A loop proline, ringed by several binder side chains, marks the site where a nanobody is modelled against bacterial ribosome-binding factor A. Every structure and outcome here is a computed prediction, and none was measured at the bench.

Target: MSRQDKVAEAIRQEVSIIIHDKLKDPRVGFVTITNVEITHDLRFAKIFFSVLGNEEAYTKTKLALDSSLGFIRKLTAQRLNLRFAPEIAFYEDRSSEYSVRIEEILNQIKEHNEQDEPKKSRRSDKKT

Starting nanobody: EVQLVESGGGLVQAGGSLRLSCVASGITISGKRMAWYRQPPGNERDWVATIAGGETDYADSVKGRFTVSRDNAKNTLYLQMNSLEPEDTATYYCWDNRNKIWGQGTLVTVSS

Predicted structure:
């Protein structure tokens, strides 16, 4: 696992915690951070998210996350002890929208069962 | 142990009202981001309303008709539903964002 991959995973985990624990904006829906892509120099991170619900839920969540970019960026860097806080941007991940719903259902059913590796379900919509 | 228990659903005629309750145990809901979702028969679970701190937000389809509130003393989240329409027919769930917990849901059926 490269350093980029380790930092990207750490960002994914911390941003998820920050969104769930620290954002008080009611426009934020049920968000899953599905992926993080970071540049080799660790200066820019694309944060992909999905939202349970329809287009309205996505739109409102995107607005709330974008309005909180500075807060999330600062807190992520502090919690990860990064000397330089990467610029971040949020991107909707509509390709995993179905996977988020399935994952929640499976977690409710198999609370004590083995977990599946994060592999993509068969794609049915490639154009997002 | 964290639990959310929804109640107050039932059969109601169009134009009627219902008040749903979500009683929480194992957590304190005061000040936390809590939400209502609904799942129409055969469809995806859709966001309805959120309360966070003193602020609320609503899906456009229910704005002006539904009101989310909470009673901190009873550790209970409410959804007051007025001017119900057949399209509001769904199983309603409350959602605790921090613990990722749903209840069993409570069925609301709106007939004309």
């Amino acid at each position: 696992m490269s350093r980029q991959d380790k930092v990207a995973e750490a960002i994914r985990q911390e941003v998820s915690i920050i969104i769930h624990d620290k954002l008080k904006d009611p426009r934020v829906g049920f968000v899953t951070i599905t992926n993080v892509e970071i540049t080799h120099d660790l200066r820019f991170a694309k944060i992909f998210f999905s939202v349970l619900g329809n287009e309205e839920a996505y739109t409102k969540t995107k607005l709330a996350l974008d309005s909180s970019l500075g807060f999330i960026r600062k807190l992520t860097a502090q919690r990860l002890n990064l000397r330089f806080a990467p610029e971040i941007a949020f991107y909707e991940d509509r390709s995993s929208e179905y996977s988020v719903r399935i994952e929640e259902i499976l977690n409710q059913i198999k609370e004590h069962n083995e977990q599946d590796e994060p592999k993509k379900s068969r794609r049915s919509d490639k154009k997002t | 142990e964290v639990q959310l228990v929804e109640s107050g659903g039932g059969l109601v005629q169009a134009g009627g009202s219902l008040r749903l309750s979500c009683v929480a145990s194992g957590i304190t809901i005061s000040g936390k981001r809590m939400a209502w979702y609904r799942q129409p028969p055969g469809n995806e679970r859709d966001w309805v309303a959120t309360i966070a701190g003193g602020e609320t937000d609503y899906a456009d389809s229910v704005k002006g008709r539904f009101t989310v509130s909470r009673d901190n003393a009873k550790n209970t989240l409410y959804l007051q539903m007025n001017s119900l329409e057949p399209e509001d027919t769904a199983t309603y769930y409350c959602w605790d964002n921090r613990n990722k917990i749903w209840g069993q849901g409570t069925l609301v059926t709106v007939s004309s």

Numbering runs sequentially along each chain, with no antibody scheme. That proline, target Pro26, faces the binder's CDR2. CDR1 hydrogen-bonds to nearby target backbone, CDR3 reaches target His20, Asp21 and Phe30, and the framework covers target Phe30, Leu52, Glu56 and Lys60. Each variant edits the template, meaning the best binder so far, and is compared with it.

## Position 50

The edit p.Thr50Asn replaces a CDR2 threonine that rests on target Pro26 and hydrogen-bonds to its backbone. The variant is predicted to bind the target better and becomes the template. Asn50 bonds to the backbone of both Pro26 and Val28, so its longer amide probably bridges this target loop more effectively. Binder Arg33 also trades its backbone partner, target Ile19, for Leu23 and Asp25, while binder Asp46 bonds to the backbone of target Asn54.

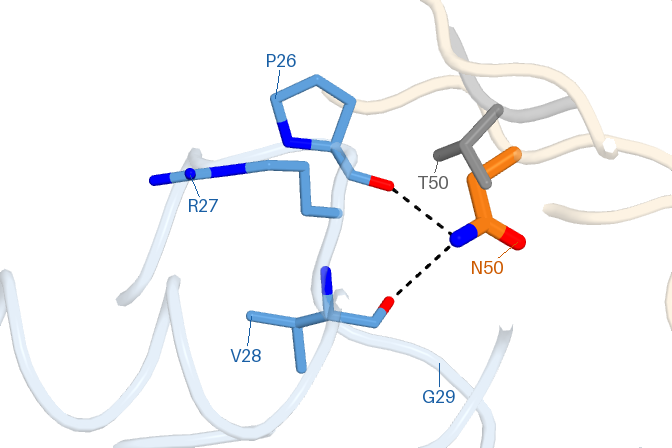
The p.Thr50Asn edit beside target Pro26 and Val28, with the old side chain gray, the new one orange and target residues blue. Dashes in these pictures mark polar contacts in a single prediction; the text counts only contacts that most of the models share.

## Positions 97 and 100

In CDR3, p.Asn97Ile/p.Lys100Thr changes an asparagine hydrogen-bonded to target His20 and a lysine that grazes it. Evaluated computationally, the pair hurts binding badly. No reliable placement emerges, so contacts cannot show which edit is responsible.

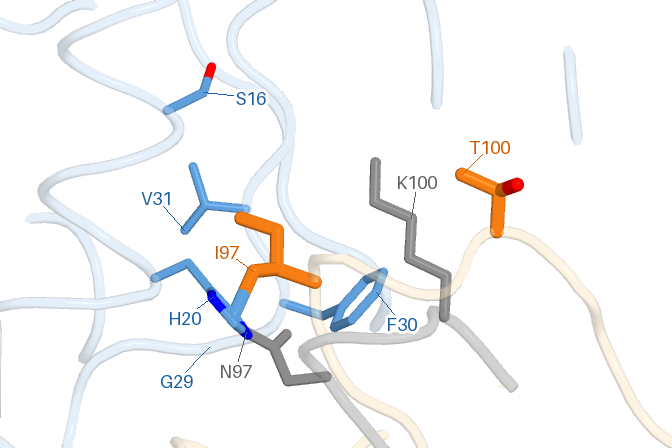
The p.Asn97Ile/p.Lys100Thr edits with target His20, Gly29 and Phe30.

## Positions 57 and 98

With p.Asp57Asn/p.Arg98Lys, CDR2 gives up an aspartate that lies against target Pro26 and Arg27 and salt-bridges to Lys60, and CDR3 an arginine that now only brushes target Asp21. For predicted binding, the pair is strongly detrimental. Both edits look conservative, yet the binder's position becomes uncertain, leaving the cause open.

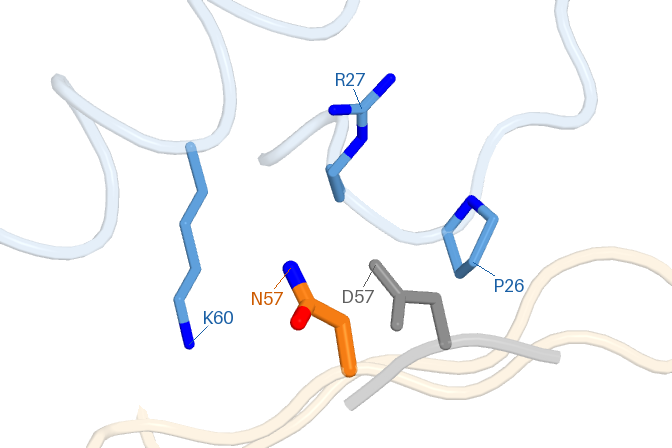
The p.Asp57Asn edit with target Pro26, Arg27 and Lys60.

## Position 100

Here p.Lys100Thr comes alone, replacing the CDR3 lysine at the edge of target His20. It is expected to make the binder hold the target far worse. Thr100 settles against target Phe30, but binder Asn97 lets go of target His20 and binder Tyr37 loses its bond to the backbone of target Leu52. In this template, the cost seems to come from disturbing other contacts.

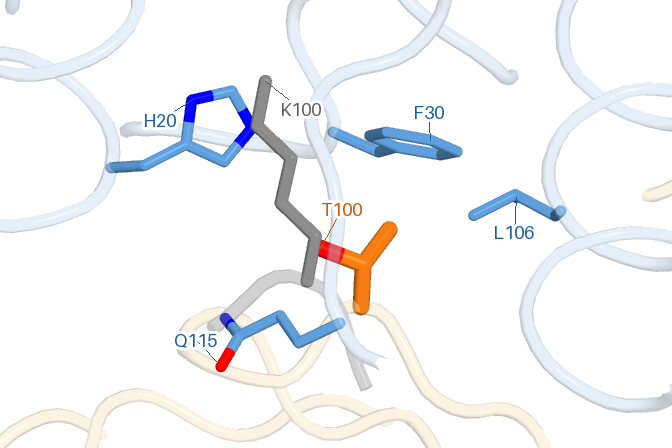
The p.Lys100Thr edit with target His20 and Phe30.

## Positions 33 and 98

The edits p.Arg33Thr/p.Arg98Tyr replace the CDR1 arginine bonded to the backbone of target Leu23, Asp25 and Val28, along with the CDR3 arginine skimming target Asp21. The prediction suggests much poorer binding, with no dependable pose. Threonine is probably too short to reproduce those backbone bonds, although the edit at 98 may contribute.

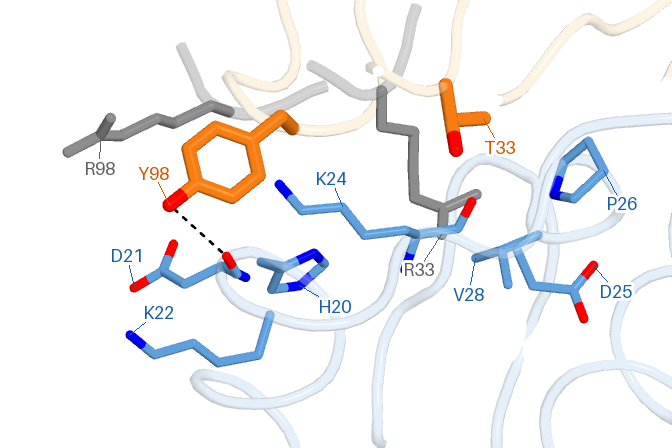
The p.Arg33Thr/p.Arg98Tyr edits with target Asp21, Asp25 and Val28.

## Positions 52 and 58

In CDR2, p.Ala52Val/p.Tyr58Met changes an alanine touching target Lys24 and a tyrosine whose backbone bonds to target Lys60. Predicted affinity is improved, and both edits join the template. Val52 reaches target Pro26 as well as Lys24, Met58 keeps the backbone bond, and binder Lys63 no longer sits near the like charge of target Lys60. Fuller nonpolar packing and reduced repulsion could each help, and neither edit can claim the gain alone.

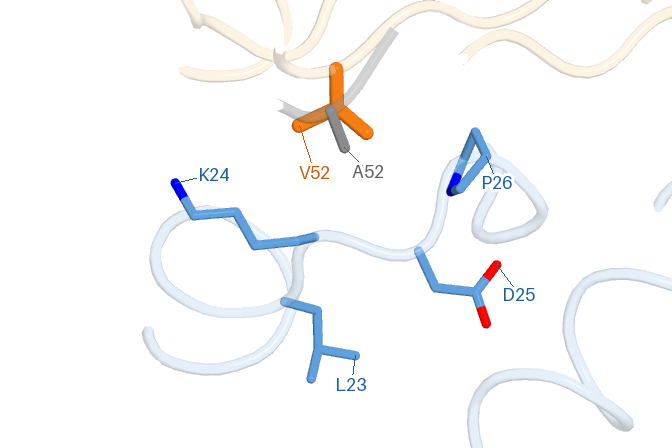
The p.Ala52Val edit with target Lys24 and Pro26.

## Positions 55 and 97

The pair p.Glu55Leu/p.Asn97Pro replaces a CDR2 glutamate lying on target Pro26 and the CDR3 asparagine, which in this template only grazes target His20. This variant is modelled as binding far worse and cannot be placed with confidence. Proline may distort CDR3, though its effect is not separable from the leucine's.

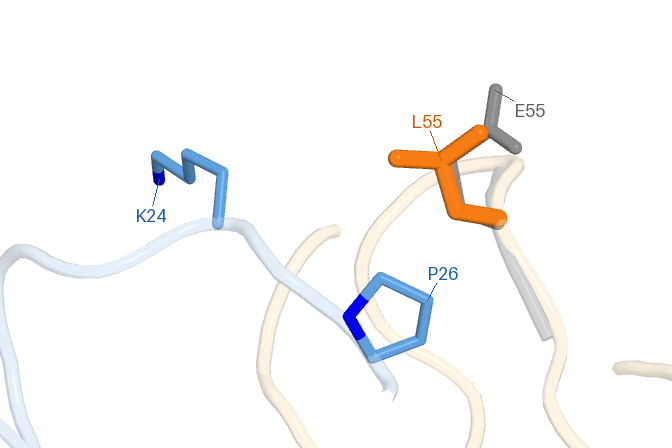
The p.Glu55Leu edit, laid onto the template's pose, with target Lys24 and Pro26.

## Positions 52 and 56

Within CDR2, p.Val52Tyr/p.Thr56Leu alters the valine against target Lys24 and Pro26 and a threonine at the fringe of Pro26. In the computed comparison, the pair hurts binding. The pose moves, Tyr52 contacts target Leu23 and Lys24 but leaves Pro26, and Leu56 stays peripheral. The large ring may fit this loop less well, but it is not tested alone.

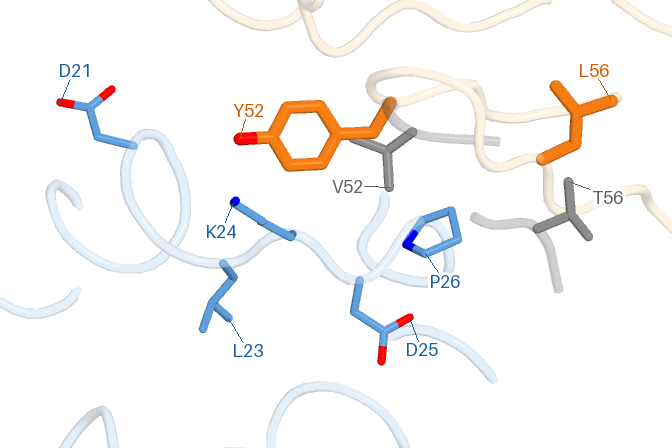
The p.Val52Tyr/p.Thr56Leu edits with target Leu23, Lys24 and Pro26.

## Positions 97 and 99

The CDR3 edits p.Asn97Asp/p.Asn99Arg put charges in place of one asparagine lightly touching target His20 and another with no lasting target contact. For predicted binding they are neutral, so the template stands. In a shifted pose, Asp97 lies against His20 and hydrogen-bonds to it, while Arg99 finds no steady partner. That bond apparently brings little net benefit.

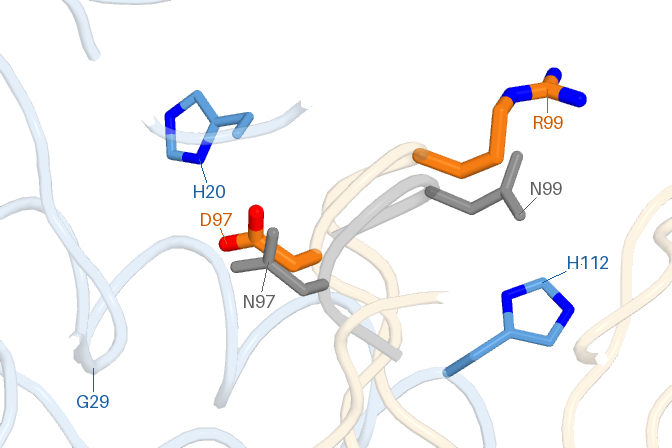
The p.Asn97Asp/p.Asn99Arg edits with target His20 and Gly29.

## Positions 52 and 95

With p.Val52His/p.Trp95Leu, the edits fall on the CDR2 valine against target Lys24 and Pro26 and the CDR3 tryptophan against target Phe30. They are predicted to make little difference to binding and are not kept. His52 retains Lys24 and exchanges Pro26 packing for a bond to the backbone of target Leu23. Leu95 still meets Phe30, and binder Arg98 gains contact with target Asp21. Gains and losses may cancel, with leucine supplying enough nonpolar surface for Phe30.

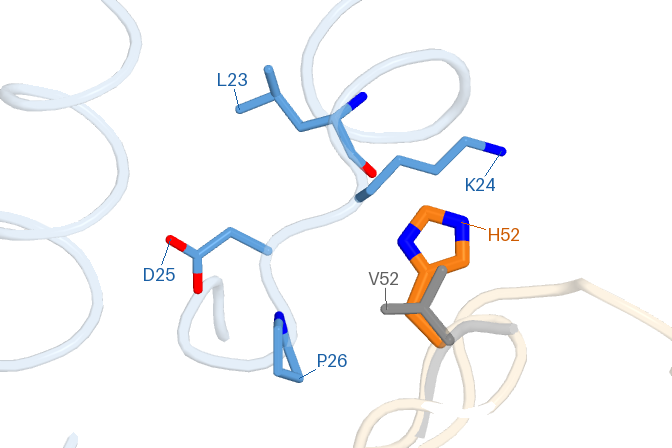
The p.Val52His edit with target Leu23, Lys24 and Pro26.

## Positions 33 and 56

The pair p.Arg33Tyr/p.Thr56Glu replaces the CDR1 arginine bonded to the target backbone at Leu23, Asp25 and Val28, and the CDR2 threonine skirting target Pro26. Modelling suggests far poorer binding and yields no trustworthy arrangement. Tyrosine's hydroxyl probably cannot match arginine's spread of hydrogen-bond donors, though the added glutamate could also matter.

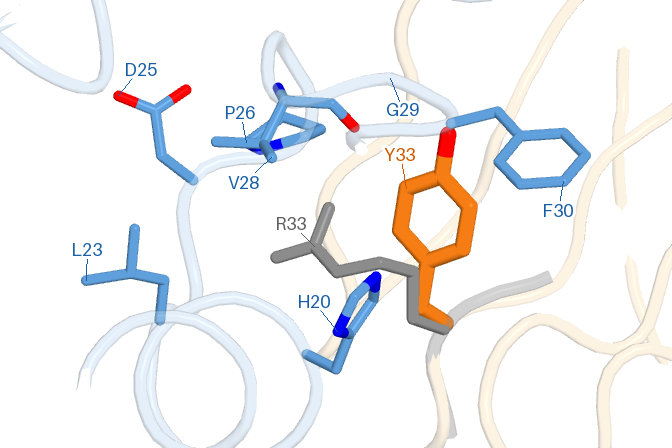
The p.Arg33Tyr edit, laid onto the template's pose, with target Leu23, Asp25 and Val28.

## Positions 52 and 98

In p.Val52Pro/p.Arg98Ser, the outgoing residues are the CDR2 valine on target Lys24 and Pro26 and the CDR3 arginine just reaching target Asp21. Predicted affinity is severely compromised, and the pose is unresolved. Proline might bend CDR2 out of shape, or Arg98 might matter more than its faint contact implies.

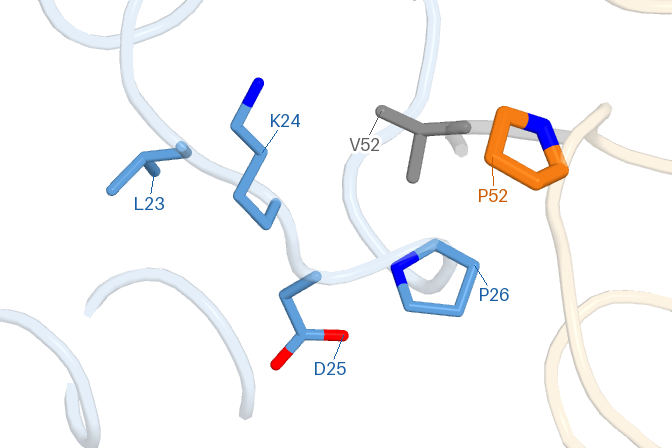
The p.Val52Pro edit, laid onto the template's pose, with target Lys24 and Pro26.

## Positions 55 and 95

The edits p.Glu55Trp/p.Trp95Gln change the CDR2 glutamate on target Pro26 and the CDR3 tryptophan on target Phe30. The variant is expected to bind far worse and has no convincing docked position. Polar glutamine may cover Phe30 poorly, or the new tryptophan may crowd Pro26.

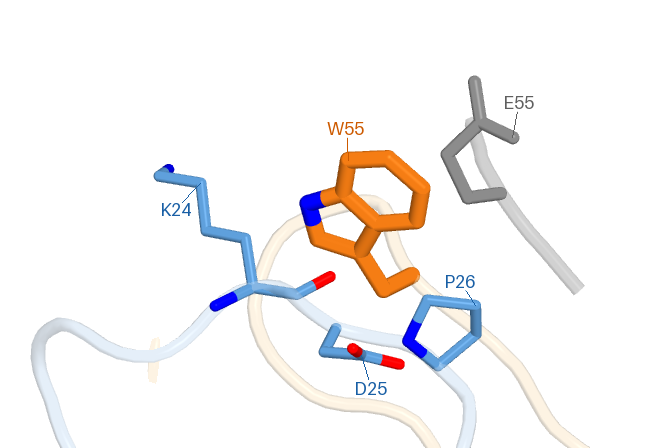
The p.Glu55Trp edit with target Lys24, Asp25 and Pro26.

## Positions 57 and 100

The pair p.Asp57Ala/p.Lys100Thr replaces the CDR2 aspartate that touches target Pro26 and Arg27 and pairs with Lys60, plus the CDR3 lysine grazing target His20. In the prediction it helps binding, and both edits enter the template.

Ala57 keeps Pro26 and Arg27 without the salt bridge, and Thr100 just reaches target Arg123. The binder repositions, bringing its Arg33 and Ala35 onto target Phe30 and its Trp95 onto target Leu52. Since p.Lys100Thr alone fares badly in an earlier template, the small alanine may be what permits this added packing, although the intervening edits at 52 and 58 could contribute.

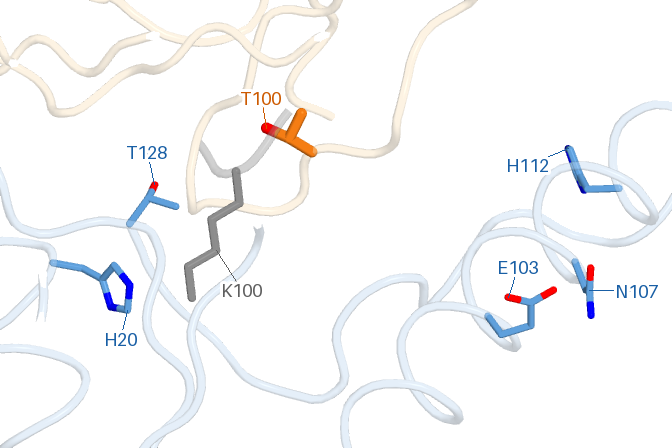
The p.Lys100Thr edit with target His20, Glu103 and Asn107.

## Positions 97 and 98

In CDR3, p.Asn97Gln/p.Arg98Lys changes two residues whose backbones now bond to target Arg123. Binder Asn97 also bonds to target His20 and lies against it and Phe30. For modelled binding, the pair is detrimental. Gln97 keeps His20 and Phe30, but the pose moves, the Arg123 bonds disappear and Lys98 has no stable partner. Binder Arg33 and Ala35 leave target Phe30, and Arg33 stops packing against target Val28, which may explain the decline.

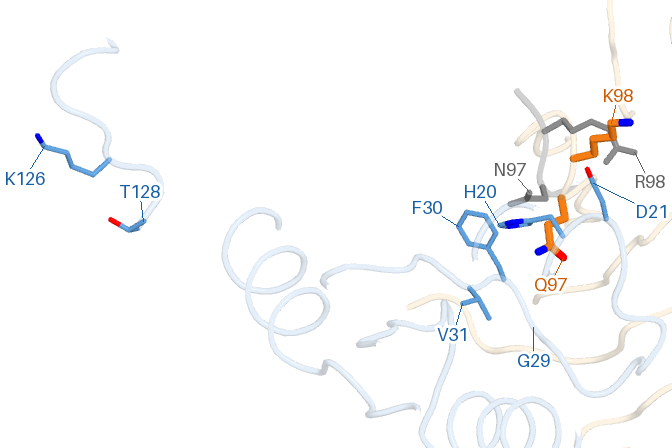
The p.Asn97Gln/p.Arg98Lys edits with target His20, Asp21 and Phe30.

## Position 97

On its own, p.Asn97Ile replaces that same asparagine, with its contacts to target His20, Phe30 and Arg123. The edit leaves the binder predicted to bind about as well, and it is not carried forward. In an altered pose, Ile97 rests on His20 and Phe30 without the hydrogen bonds, suggesting that nonpolar contact can stand in for them.

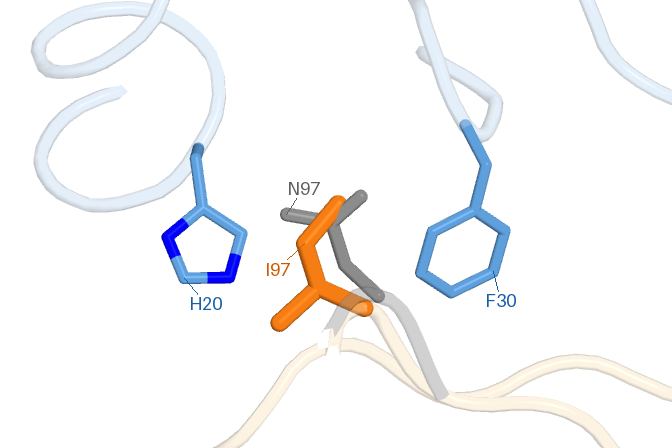
The p.Asn97Ile edit with target His20 and Phe30, the old binder laid onto the new pose.

## Positions 33 and 101

The edits p.Arg33Val/p.Ile101Val shorten the CDR1 arginine, which bonds to the target loop's backbone and rests on its Val28 and Phe30, and a CDR3 isoleucine brushing target Lys119 and Arg122. The calculation suggests much poorer binding, without a credible pose. Loss of the arginine is the likelier cause, since valine's side chain cannot donate hydrogen bonds.

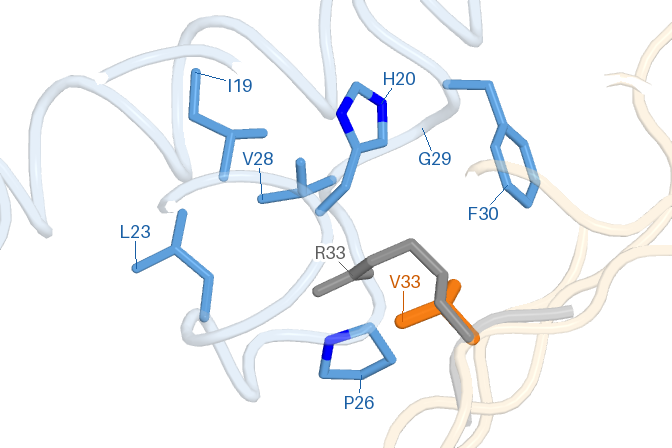
The p.Arg33Val edit, laid onto the template's pose, with target Leu23, Val28 and Phe30.

## Position 57

The edit p.Ala57Phe enlarges the CDR2 alanine against target Pro26 and Arg27. Expected affinity is heavily compromised. Phe57 keeps both contacts and adds target Lys60, but the pose changes, and Lys60 loses its packing with binder Trp47, its backbone bond with binder Met58 and its salt bridge with binder Asp60. The ring probably wedges these partners apart.

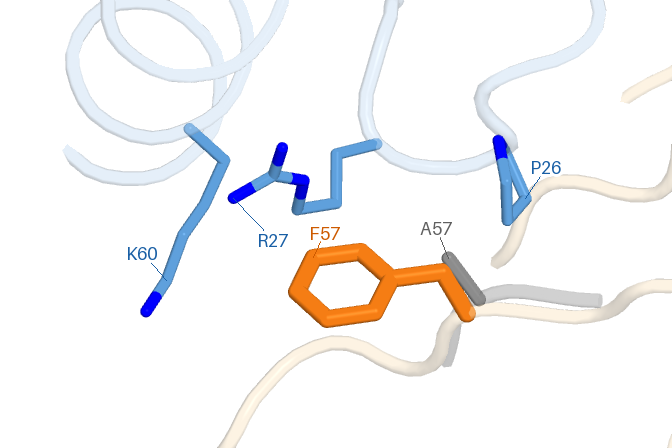
The p.Ala57Phe edit with target Pro26, Arg27 and Lys60.

## The resulting design

The best design carries p.Thr50Asn/p.Ala52Val/p.Asp57Ala/p.Tyr58Met/p.Lys100Thr. It is predicted to bind far better than the start, with a confidently modelled interface.

Final nanobody: EVQLVESGGGLVQAGGSLRLSCVASGITISGKRMAWYRQPPGNERDWVANIVGGETAMADSVKGRFTVSRDNAKNTLYLQMNSLEPEDTATYYCWDNRNTIWGQGTLVTVSS

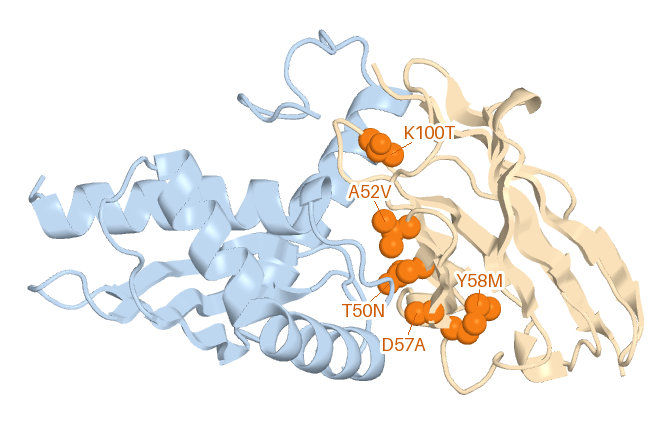
The whole final complex, with the target pale blue, the binder pale orange and side chains that differ from the start as orange spheres.

The predictions favor a binder that hydrogen-bonds to the target backbone between Leu23 and Val28 while covering target Pro26, Phe30 and Leu52. Binder Arg33 and Asn50 supply those bonds. The benefit of Asn50 is shown in isolation, whereas the case for Arg33 rests on its contacts and on paired edits that all fare far worse.

Around target Pro26, the favored binder side chains are compact: valine at 52, with histidine tolerated in one pairing, and alanine at 57, where the salt bridge appears dispensable. Target Phe30 seems to want a hydrophobic partner at binder position 95. The binder's Tyr37 and Trp102 cover target Leu52, and its Trp47, Asp60 and Met58 backbone hold target Lys60. Binder position 97 is more permissive, accepting asparagine, aspartate or isoleucine against target His20 in at least some templates.

The predictions argue against a bulky ring at binder position 57 and against replacing Arg33. Paired edits also counsel caution with proline at 52 or 97, tyrosine at 52, large hydrophobic residues at 55, glutamine at 95 and replacements of Arg98. Threonine at 100 is favored only in combination, so it should be reassessed in any new background.